# A Minibinder Against a Vampirovibrio YceD Family Protein

The surface covered by this 72-residue minibinder, on a YceD family protein from Vampirovibrio, had two main parts. One was a long, acidic loop that also carried leucine and aromatic side chains. The other was a helix with a largely hydrophobic face.

Target sequence: MMEPSPDVPASAQSVERVKVLEISRQKHPITQLQAQYSFADIKTDGPVQCHWRFHKEHVGLTVYGQLKGCLNLECARCLESYQVPIDLQVDERFVFEESLTAKDKERELQSDDFYEVLDEEGELDLKDLAQQFLILESLNHPNCERPECRFA

Starting binder sequence: NKKIKEKLKDVPEIKQKFVLKQINRIIKILKYKKPSKEQKERFANFQLEKIRERFKLPEELKEELLKEILKQ

A model of the two together, with the target as the first chain:
Amino acid sequence: MMEPSPDVPASAQSVERVKVLEISRQKHPITQLQAQYSFADIKTDGPVQCHWRFHKEHVGLTVYGQLKGCLNLECARCLESYQVPIDLQVDERFVFEESLTAKDKERELQSDDFYEVLDEEGELDLKDLAQQFLILESLNHPNCERPECRFA
Amino acid sequence: NKKIKEKLKDVPEIKQKFVLKQINRIIKILKYKKPSKEQKERFANFQLEKIRERFKLPEELKEELLKEILKQ
């Protein structure tokens, strides 16, 4: 007899947030996650497929993502709907707040020292991260590529 | 940071969220690293130029944002 448990976590497809300390504490730091997301403010043809990889670093972590799906966009020129298939490779660098205040006080700030700062109980909002990259990608496609689109 | 949000009012609303997030990241790094005034300017200018290119923002907006960041 199978009974549902009210404490059963959501499926991997609904995992939106992860706790960084739990990732850092795994004995084998192979941390990969498959997820699927739909977004209220991004039109897509089905959920966006995401594969996340977490690489531990001395003062933080780097998150790598592969985002696959299909955007439904509106052409800024002819106003017709069109579709853009996507396959994005993305990454973001995160540094723990504790490491910045304790470990980095003597190191000079470099121009390329760009990262998201996480607190001690830091969580990563993976869905929000995917949304950011999808919005950026949509901005690269203002117009459809149809030959009948003649308005400039 | 209401003045930065005001500077972004003419940017499409969807872009505003992401640009603001990147600017807040700059501000937070500067808060923790507490660099010299010269280092602060170099870092902020470099990162704002990358933001300008990534989000296709006007050069004037970058310069206005730089001024606001350096006031802090």
């Amino acid at each position: 007899m199978m009974e549902p448990s009210p404490d059963v976590p959501a499926s991997a497809q609904s995992v939106e947030r992860v706790k960084v300390l739990e990732i850092s504490r795994q004995k084998h730091p192979i941390t990969q996650l498959q997820a699927q997301y739909s977004f209220a403010d991004i039109k897509t043809d089905g959920p966006v497929q995401c594969h996340w990889r977490f690489h531990k670093e001395h003062v933080g972590l780097t998150v790598y993502g592969q985002l696959k799906g299909c955007l439904n966009l509106e052409c800024a020129r002819c106003l017709e709907s069109y579709q853009v298939p996507i396959d994005l490779q993305v990454d973001e660098r995160f540094v723990f707040e504790e490491s910045l205040t304790a470990k980095d006080k003597e190191r000079e700030l470099q121009s390329d020292d760009f990262y998201e700062v996480l607190d001690e109980e830091g969580e990563l909002d993976l869905k929000d991260l995917a949304q950011q990259f999808l919005i950026l990608e949509s901005l690269n496609h203002p117009n459809c590529e149809r030959p009948e689109c003649r308005f400039a | 940071n209401k003045k930065i949000k005001e500077k972004l009012k003419d940017v499409p609303e969807i872009k505003q969220k992401f640009v603001l997030k990147q600017i807040n990241r700059i501000i937070k790094i500067l808060k923790y690293k507490k660099p010299s005034k010269e280092q602060k300017e170099r870092f902020a200018n470099f990162q704002l130029e990358k933001i300008r290119e990534r989000f296709k923002l006007p050069e004037e907006l970058k310069e206005e944002l730089l001024k606001e960041i350096l006031k802090q």

Nothing was measured in the laboratory: all structures and effects on binding were computed predictions.

The binder's second and third helices covered target loop residues Leu109 to Val117 and reached Ile135, Leu136 and Leu139 on the target helix. Each candidate carried one substitution in the binder and was compared with the reference, the best design up to that point, beginning with the starting sequence.

## Along the acidic loop

When histidine was introduced in place of Arg25, predicted binding weakened. From the second helix, the arginine had formed salt bridges with target Glu92 and Glu116 and lain against Phe114, Tyr115 and Glu116. The candidate could not be placed reliably on the target. Histidine, shorter and mostly uncharged, presumably suited this acidic patch less well.

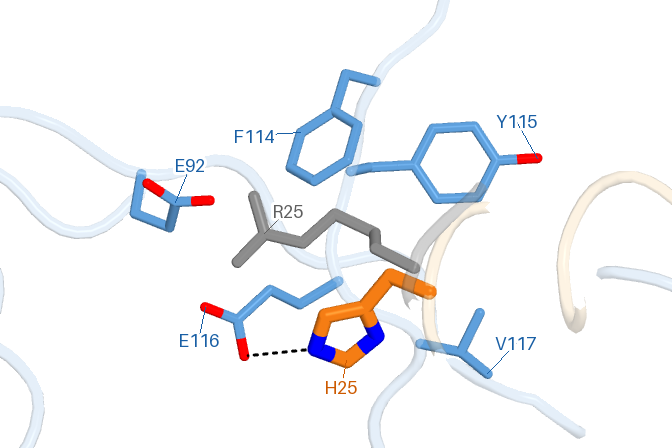
Histidine (orange) in place of binder Arg25 (gray), with target Glu92, Phe114, Tyr115 and Glu116 in blue. These views use one predicted model apiece and draw its polar contacts as dashes; the text goes by what most predictions agree on, which may be fewer bonds.

The candidate with aspartate in place of Tyr32 was expected to bind less strongly. Near the end of the second helix, the tyrosine had hydrogen-bonded to target Glu97 and rested against Leu100 and Thr101. No dependable complex emerged, but aspartate would remove the ring and bring a negative charge toward the glutamate.

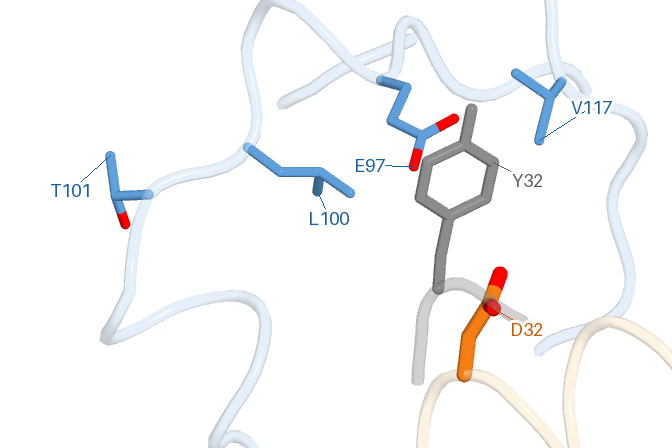
Aspartate in place of binder Tyr32, with target Glu97, Leu100 and Thr101.

Next to the reference, the candidate with threonine in place of Phe43 was predicted to bind far worse. This third-helix ring had covered target Leu109, Ser111 and Asp113. The new contacts were uncertain, though a small polar side chain seemed unlikely to fill the same space.

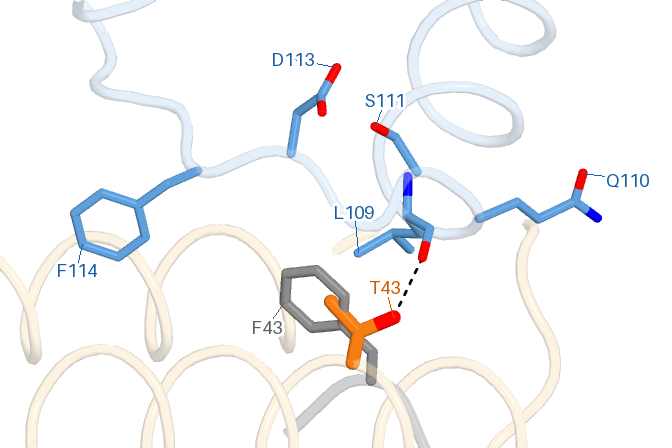
Threonine in place of binder Phe43, with target Leu109, Ser111 and Asp113.

What alanine in place of Gln47 did to computed binding was weaken it. One turn beyond binder Phe43, the glutamine had hydrogen-bonded to the backbone of target Ser111 and touched Phe114. The candidate's position was unresolved, but a methyl side chain cannot supply that bond. The starting design remained the reference.

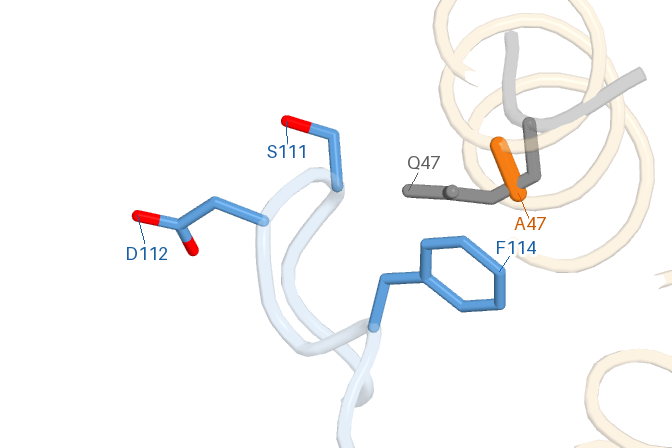
Alanine in place of binder Gln47, with target Ser111, Asp112 and Phe114.

## Across the target helix and loop

Taken on its own, arginine in place of Lys56 appeared to favor binding in the model. The lysine, in the loop after the third helix, had made no lasting contact with the target. Arginine lay against target Leu139 and hydrogen-bonded to its backbone and to Asn140, plausibly because the guanidinium group offered more reach and more donors. Binder Lys17 also gained a salt bridge with target Asp128. This candidate became the reference.

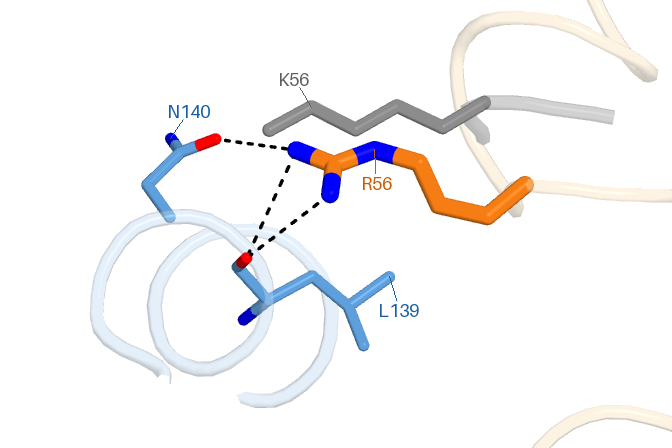
Arginine in place of binder Lys56, with target Leu139 and Asn140.

When alanine was introduced in place of Ile29, predicted binding fell sharply. The isoleucine, on the second helix, had nestled against target Phe114 and Tyr115. No trustworthy arrangement was found for the candidate, but so short a side chain probably left a gap beside these aromatic residues.

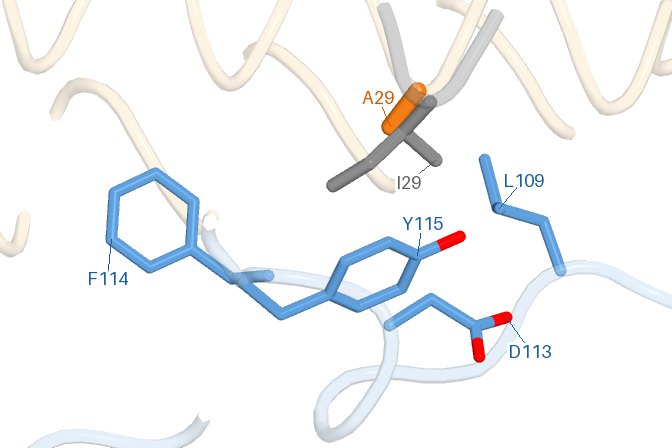
Alanine in place of binder Ile29, with target Leu109, Phe114 and Tyr115.

The candidate with aspartate in place of Phe18 was expected to bind much less strongly. This second-helix ring had lain across target Gln131, Gln132 and Ile135. Aspartate's contacts could not be established. The likely costs were lost nonpolar surface and a charge partly shielded from water.

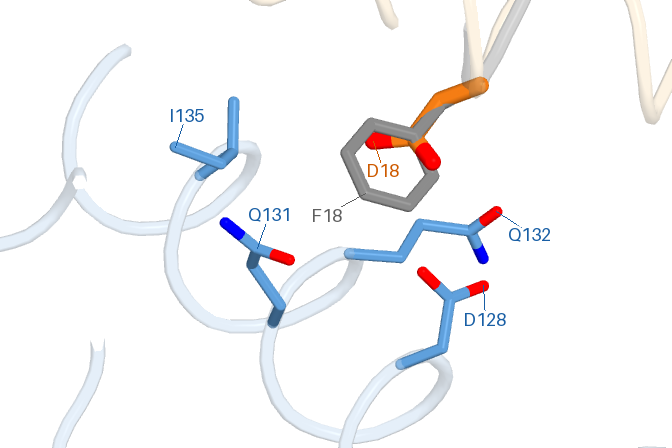
Aspartate in place of binder Phe18, overlaid on the reference's pose, with target Asp128, Gln131, Gln132 and Ile135.

Next to the reference, the candidate with asparagine in place of Gln47 was predicted to bind about equally well. The shorter amide kept both the hydrogen bond to the target's Ser111 backbone and the contact with Phe114, although binder Phe46 lost touch with target Asp112. The amide seemed to matter more than its exact reach. Gln47 was retained.

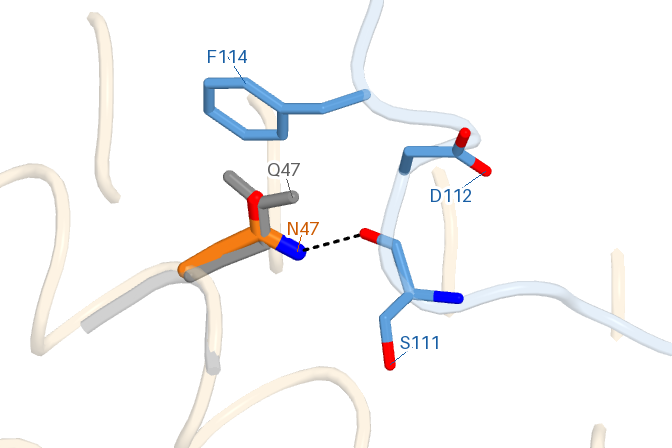
Asparagine in place of binder Gln47, with target Ser111, Asp112 and Phe114.

The effect of histidine in place of Phe43 was to weaken computed binding greatly. In this reference the phenylalanine had met target Leu109 and Ser111, whereas the candidate had no well-defined placement. A smaller, more polar ring was apparently a poor stand-in for a phenyl group.

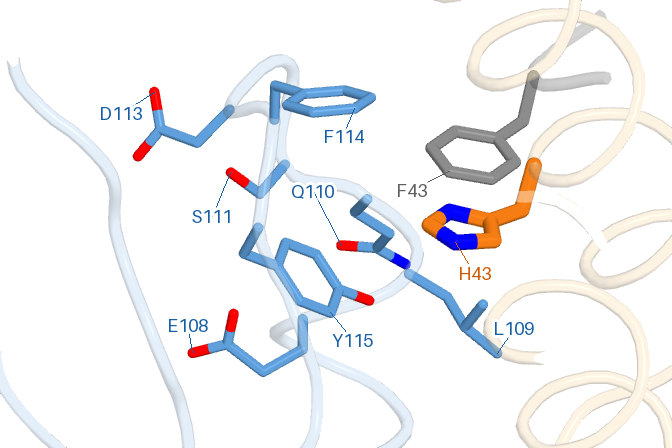
Histidine in place of binder Phe43, with target Leu109, Ser111, Asp113 and Phe114.

Taken on its own, valine in place of Phe43 appeared strongly to disfavor modelled binding. Nothing could be said with confidence about what replaced the ring's contacts with target Leu109 and Ser111. Alongside threonine and histidine, the result suggested that this position needed both bulk and nonpolar character.

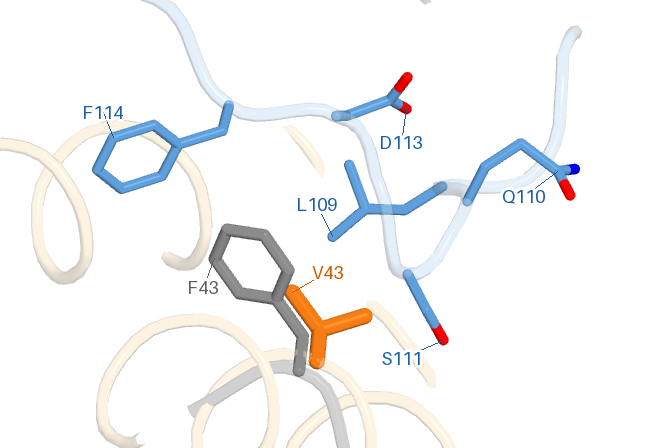
Valine in place of binder Phe43, with target Leu109, Ser111 and Phe114.

When lysine was introduced in place of Gln22, predicted binding improved. The glutamine, on the second helix, had touched target Phe114 and hydrogen-bonded to Gln132. Lysine kept the first contact and exchanged the second for salt bridges with target Glu92 and Glu116, so charge complementarity was the likely benefit.

Nearby contacts shifted too. Binder Ile14 moved from target Ile135 to Leu139, binder Phe18 moved from target Gln131 to Leu136, and binder Arg25 reached target Val117. The bridge from binder Lys17 to target Asp128 was lost. The new reference carried Lys22 together with Arg56.

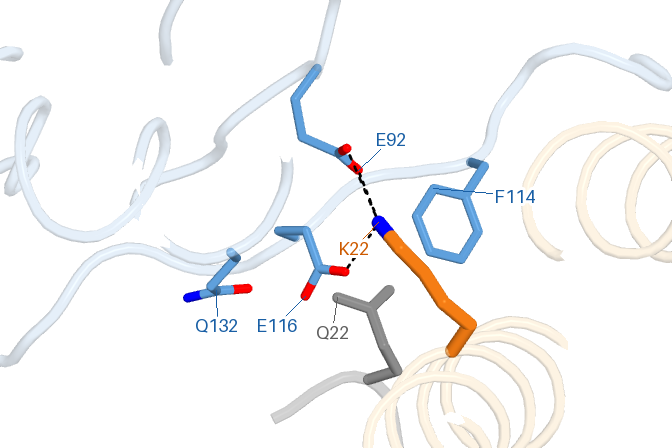
Lysine in place of binder Gln22, with target Glu92, Phe114, Glu116 and Gln132.

The candidate with leucine in place of Phe55 was expected to bind much more strongly. Both side chains, at the end of the third helix, rested on target Leu136, so the local contact did not explain the gain. Elsewhere, binder Ile14 regained target Ile135, binder Phe18 traded target Gln132 for Phe133, and binder Lys50 formed a salt bridge with target Asp91. The smaller leucine may have let the helices settle more favorably. It was carried forward into the reference.

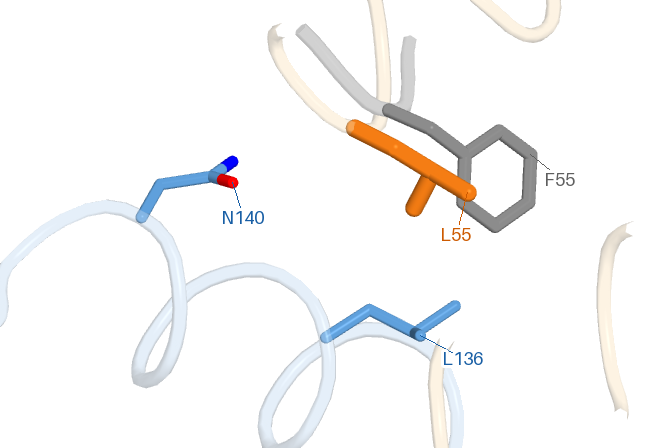
Leucine in place of binder Phe55, with target Leu136 and Asn140.

## The loop and the neighboring strand

Next to the reference, the candidate with glutamate in place of Ile29 was predicted to bind far worse. Isoleucine's contacts with target Phe114 and Tyr115 gave way to a glancing approach to Leu109 and Asp113, and binder Tyr32 lost target Leu100. Like alanine, glutamate probably failed to supply the needed hydrophobic bulk, and it added negative charge beside an acidic loop.

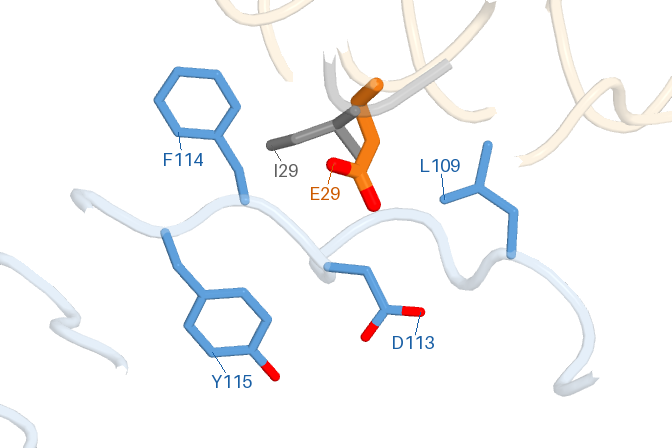
Glutamate in place of binder Ile29, with target Leu109, Asp113, Phe114 and Tyr115.

What asparagine in place of Phe46 did to computed binding was leave it much as it was. The third-helix ring had leaned on target Ser111 and Asp112. Asparagine still met Ser111 and hydrogen-bonded to its backbone, while the bridge from binder Lys50 to target Asp91 disappeared. Gains and losses may have cancelled, and Phe46 stayed.

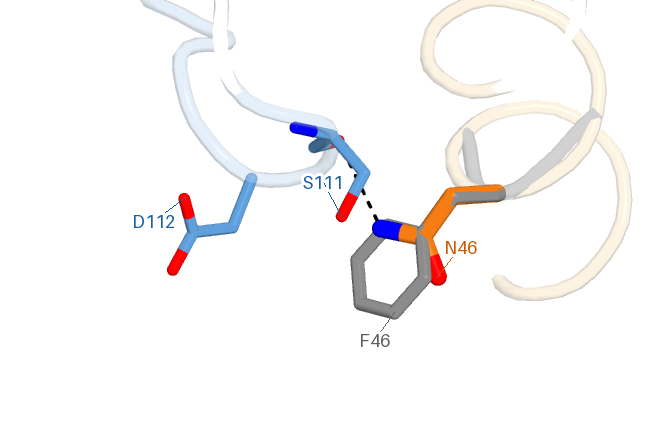
Asparagine in place of binder Phe46, with target Ser111 and Asp112.

Taken on its own, leucine in place of Arg54 appeared highly unfavorable to modelled binding. From the third helix, the arginine had hydrogen-bonded to the backbone of Gln89 in a target strand, lain against target Phe133, and bonded through its own backbone to target Asn140. Leucine made no persistent contact, presumably lacking the length and side-chain donors to engage the strand.

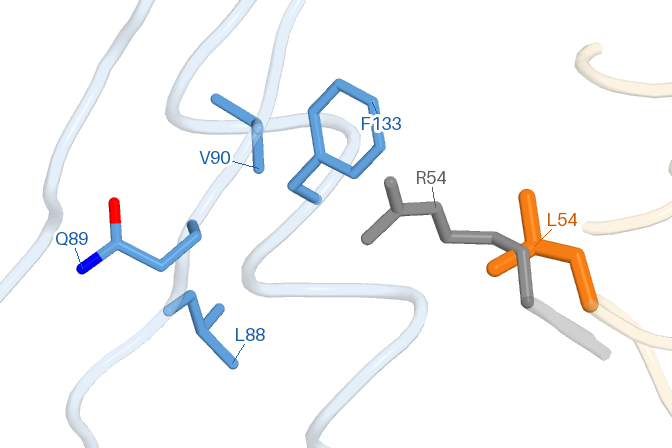
Leucine in place of binder Arg54, with target Leu88, Gln89, Val90 and Phe133.

When histidine was introduced in place of Leu30, predicted binding was essentially unchanged. Either side chain at this second-helix position only grazed target Leu109, which may explain the tolerance. Binder Ile29 gained contact with that leucine, while binder Arg25 ceased to rest against target Glu116. The reference kept Leu30.

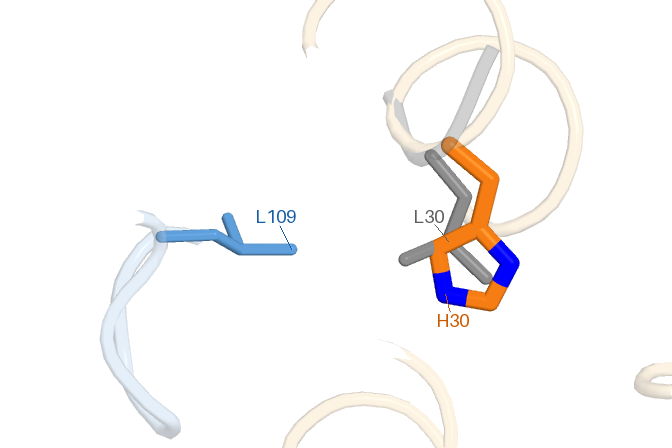
Histidine in place of binder Leu30, with target Leu109.

The candidate with lysine in place of Gln47 was expected to bind much less strongly. Glutamine had bonded to the target's Ser111 backbone beside Phe114, and no reliable complex was obtained with lysine. Despite the acidic surroundings, this site seemed to prefer a neutral amide, consistent with the alanine and asparagine results.

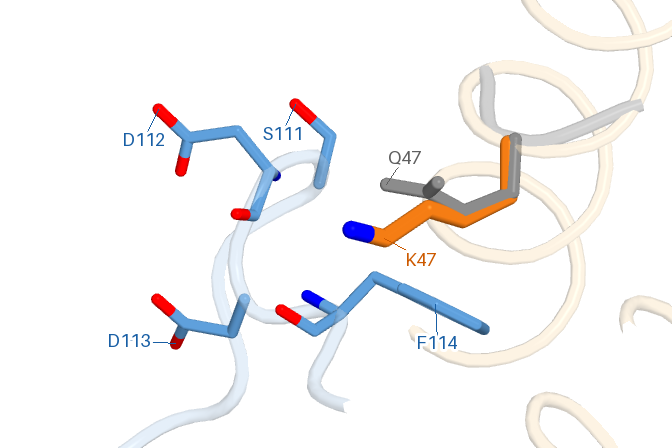
Lysine in place of binder Gln47, overlaid on the reference's pose, with target Ser111, Asp112, Asp113 and Phe114.

## The interface as a whole

The best design combined lysine in place of Gln22, leucine in place of Phe55 and arginine in place of Lys56. It was predicted to bind far better than the starting design, and its interface was modelled with confidence.

Final binder sequence: NKKIKEKLKDVPEIKQKFVLKKINRIIKILKYKKPSKEQKERFANFQLEKIRERLRLPEELKEELLKEILKQ

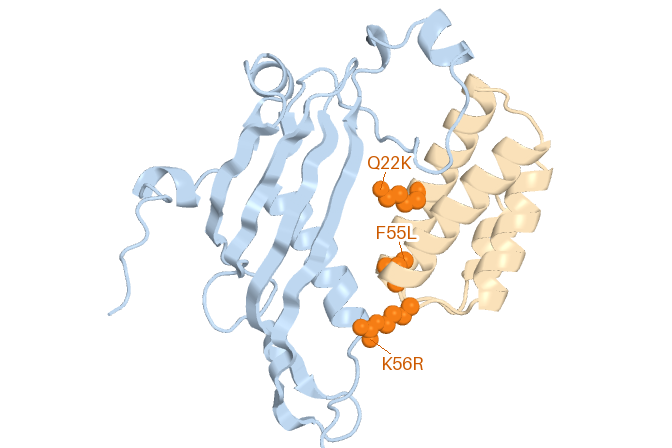
The final complex, with the target pale blue, the binder pale orange, and the substituted side chains Lys22, Leu55 and Arg56 as orange spheres.

Against the target loop, the predictions favored substantial nonpolar side chains at binder Ile29 and Phe43, tyrosine over aspartate at position 32, and an amide at position 47 to bond with the target's Ser111 backbone. They also favored long, positive side chains at binder positions 22 and 25. In the final complex, Lys22 held the salt bridges to target Glu92 and Glu116, while Arg25 lay along the loop.

Against the target helix and strand, they favored the binder's Phe18 ring, leucine over phenylalanine at position 55, and arginines at positions 54 and 56, the latter ending in a salt bridge with target Glu137. Binder positions 30 and 46 each tolerated the polar replacement tried.

The predictions argued against acidic side chains at binder positions 18, 29 and 32, against smaller ones at 25, 29, 43 and 54, and against giving up the amide at 47, even for a positive charge.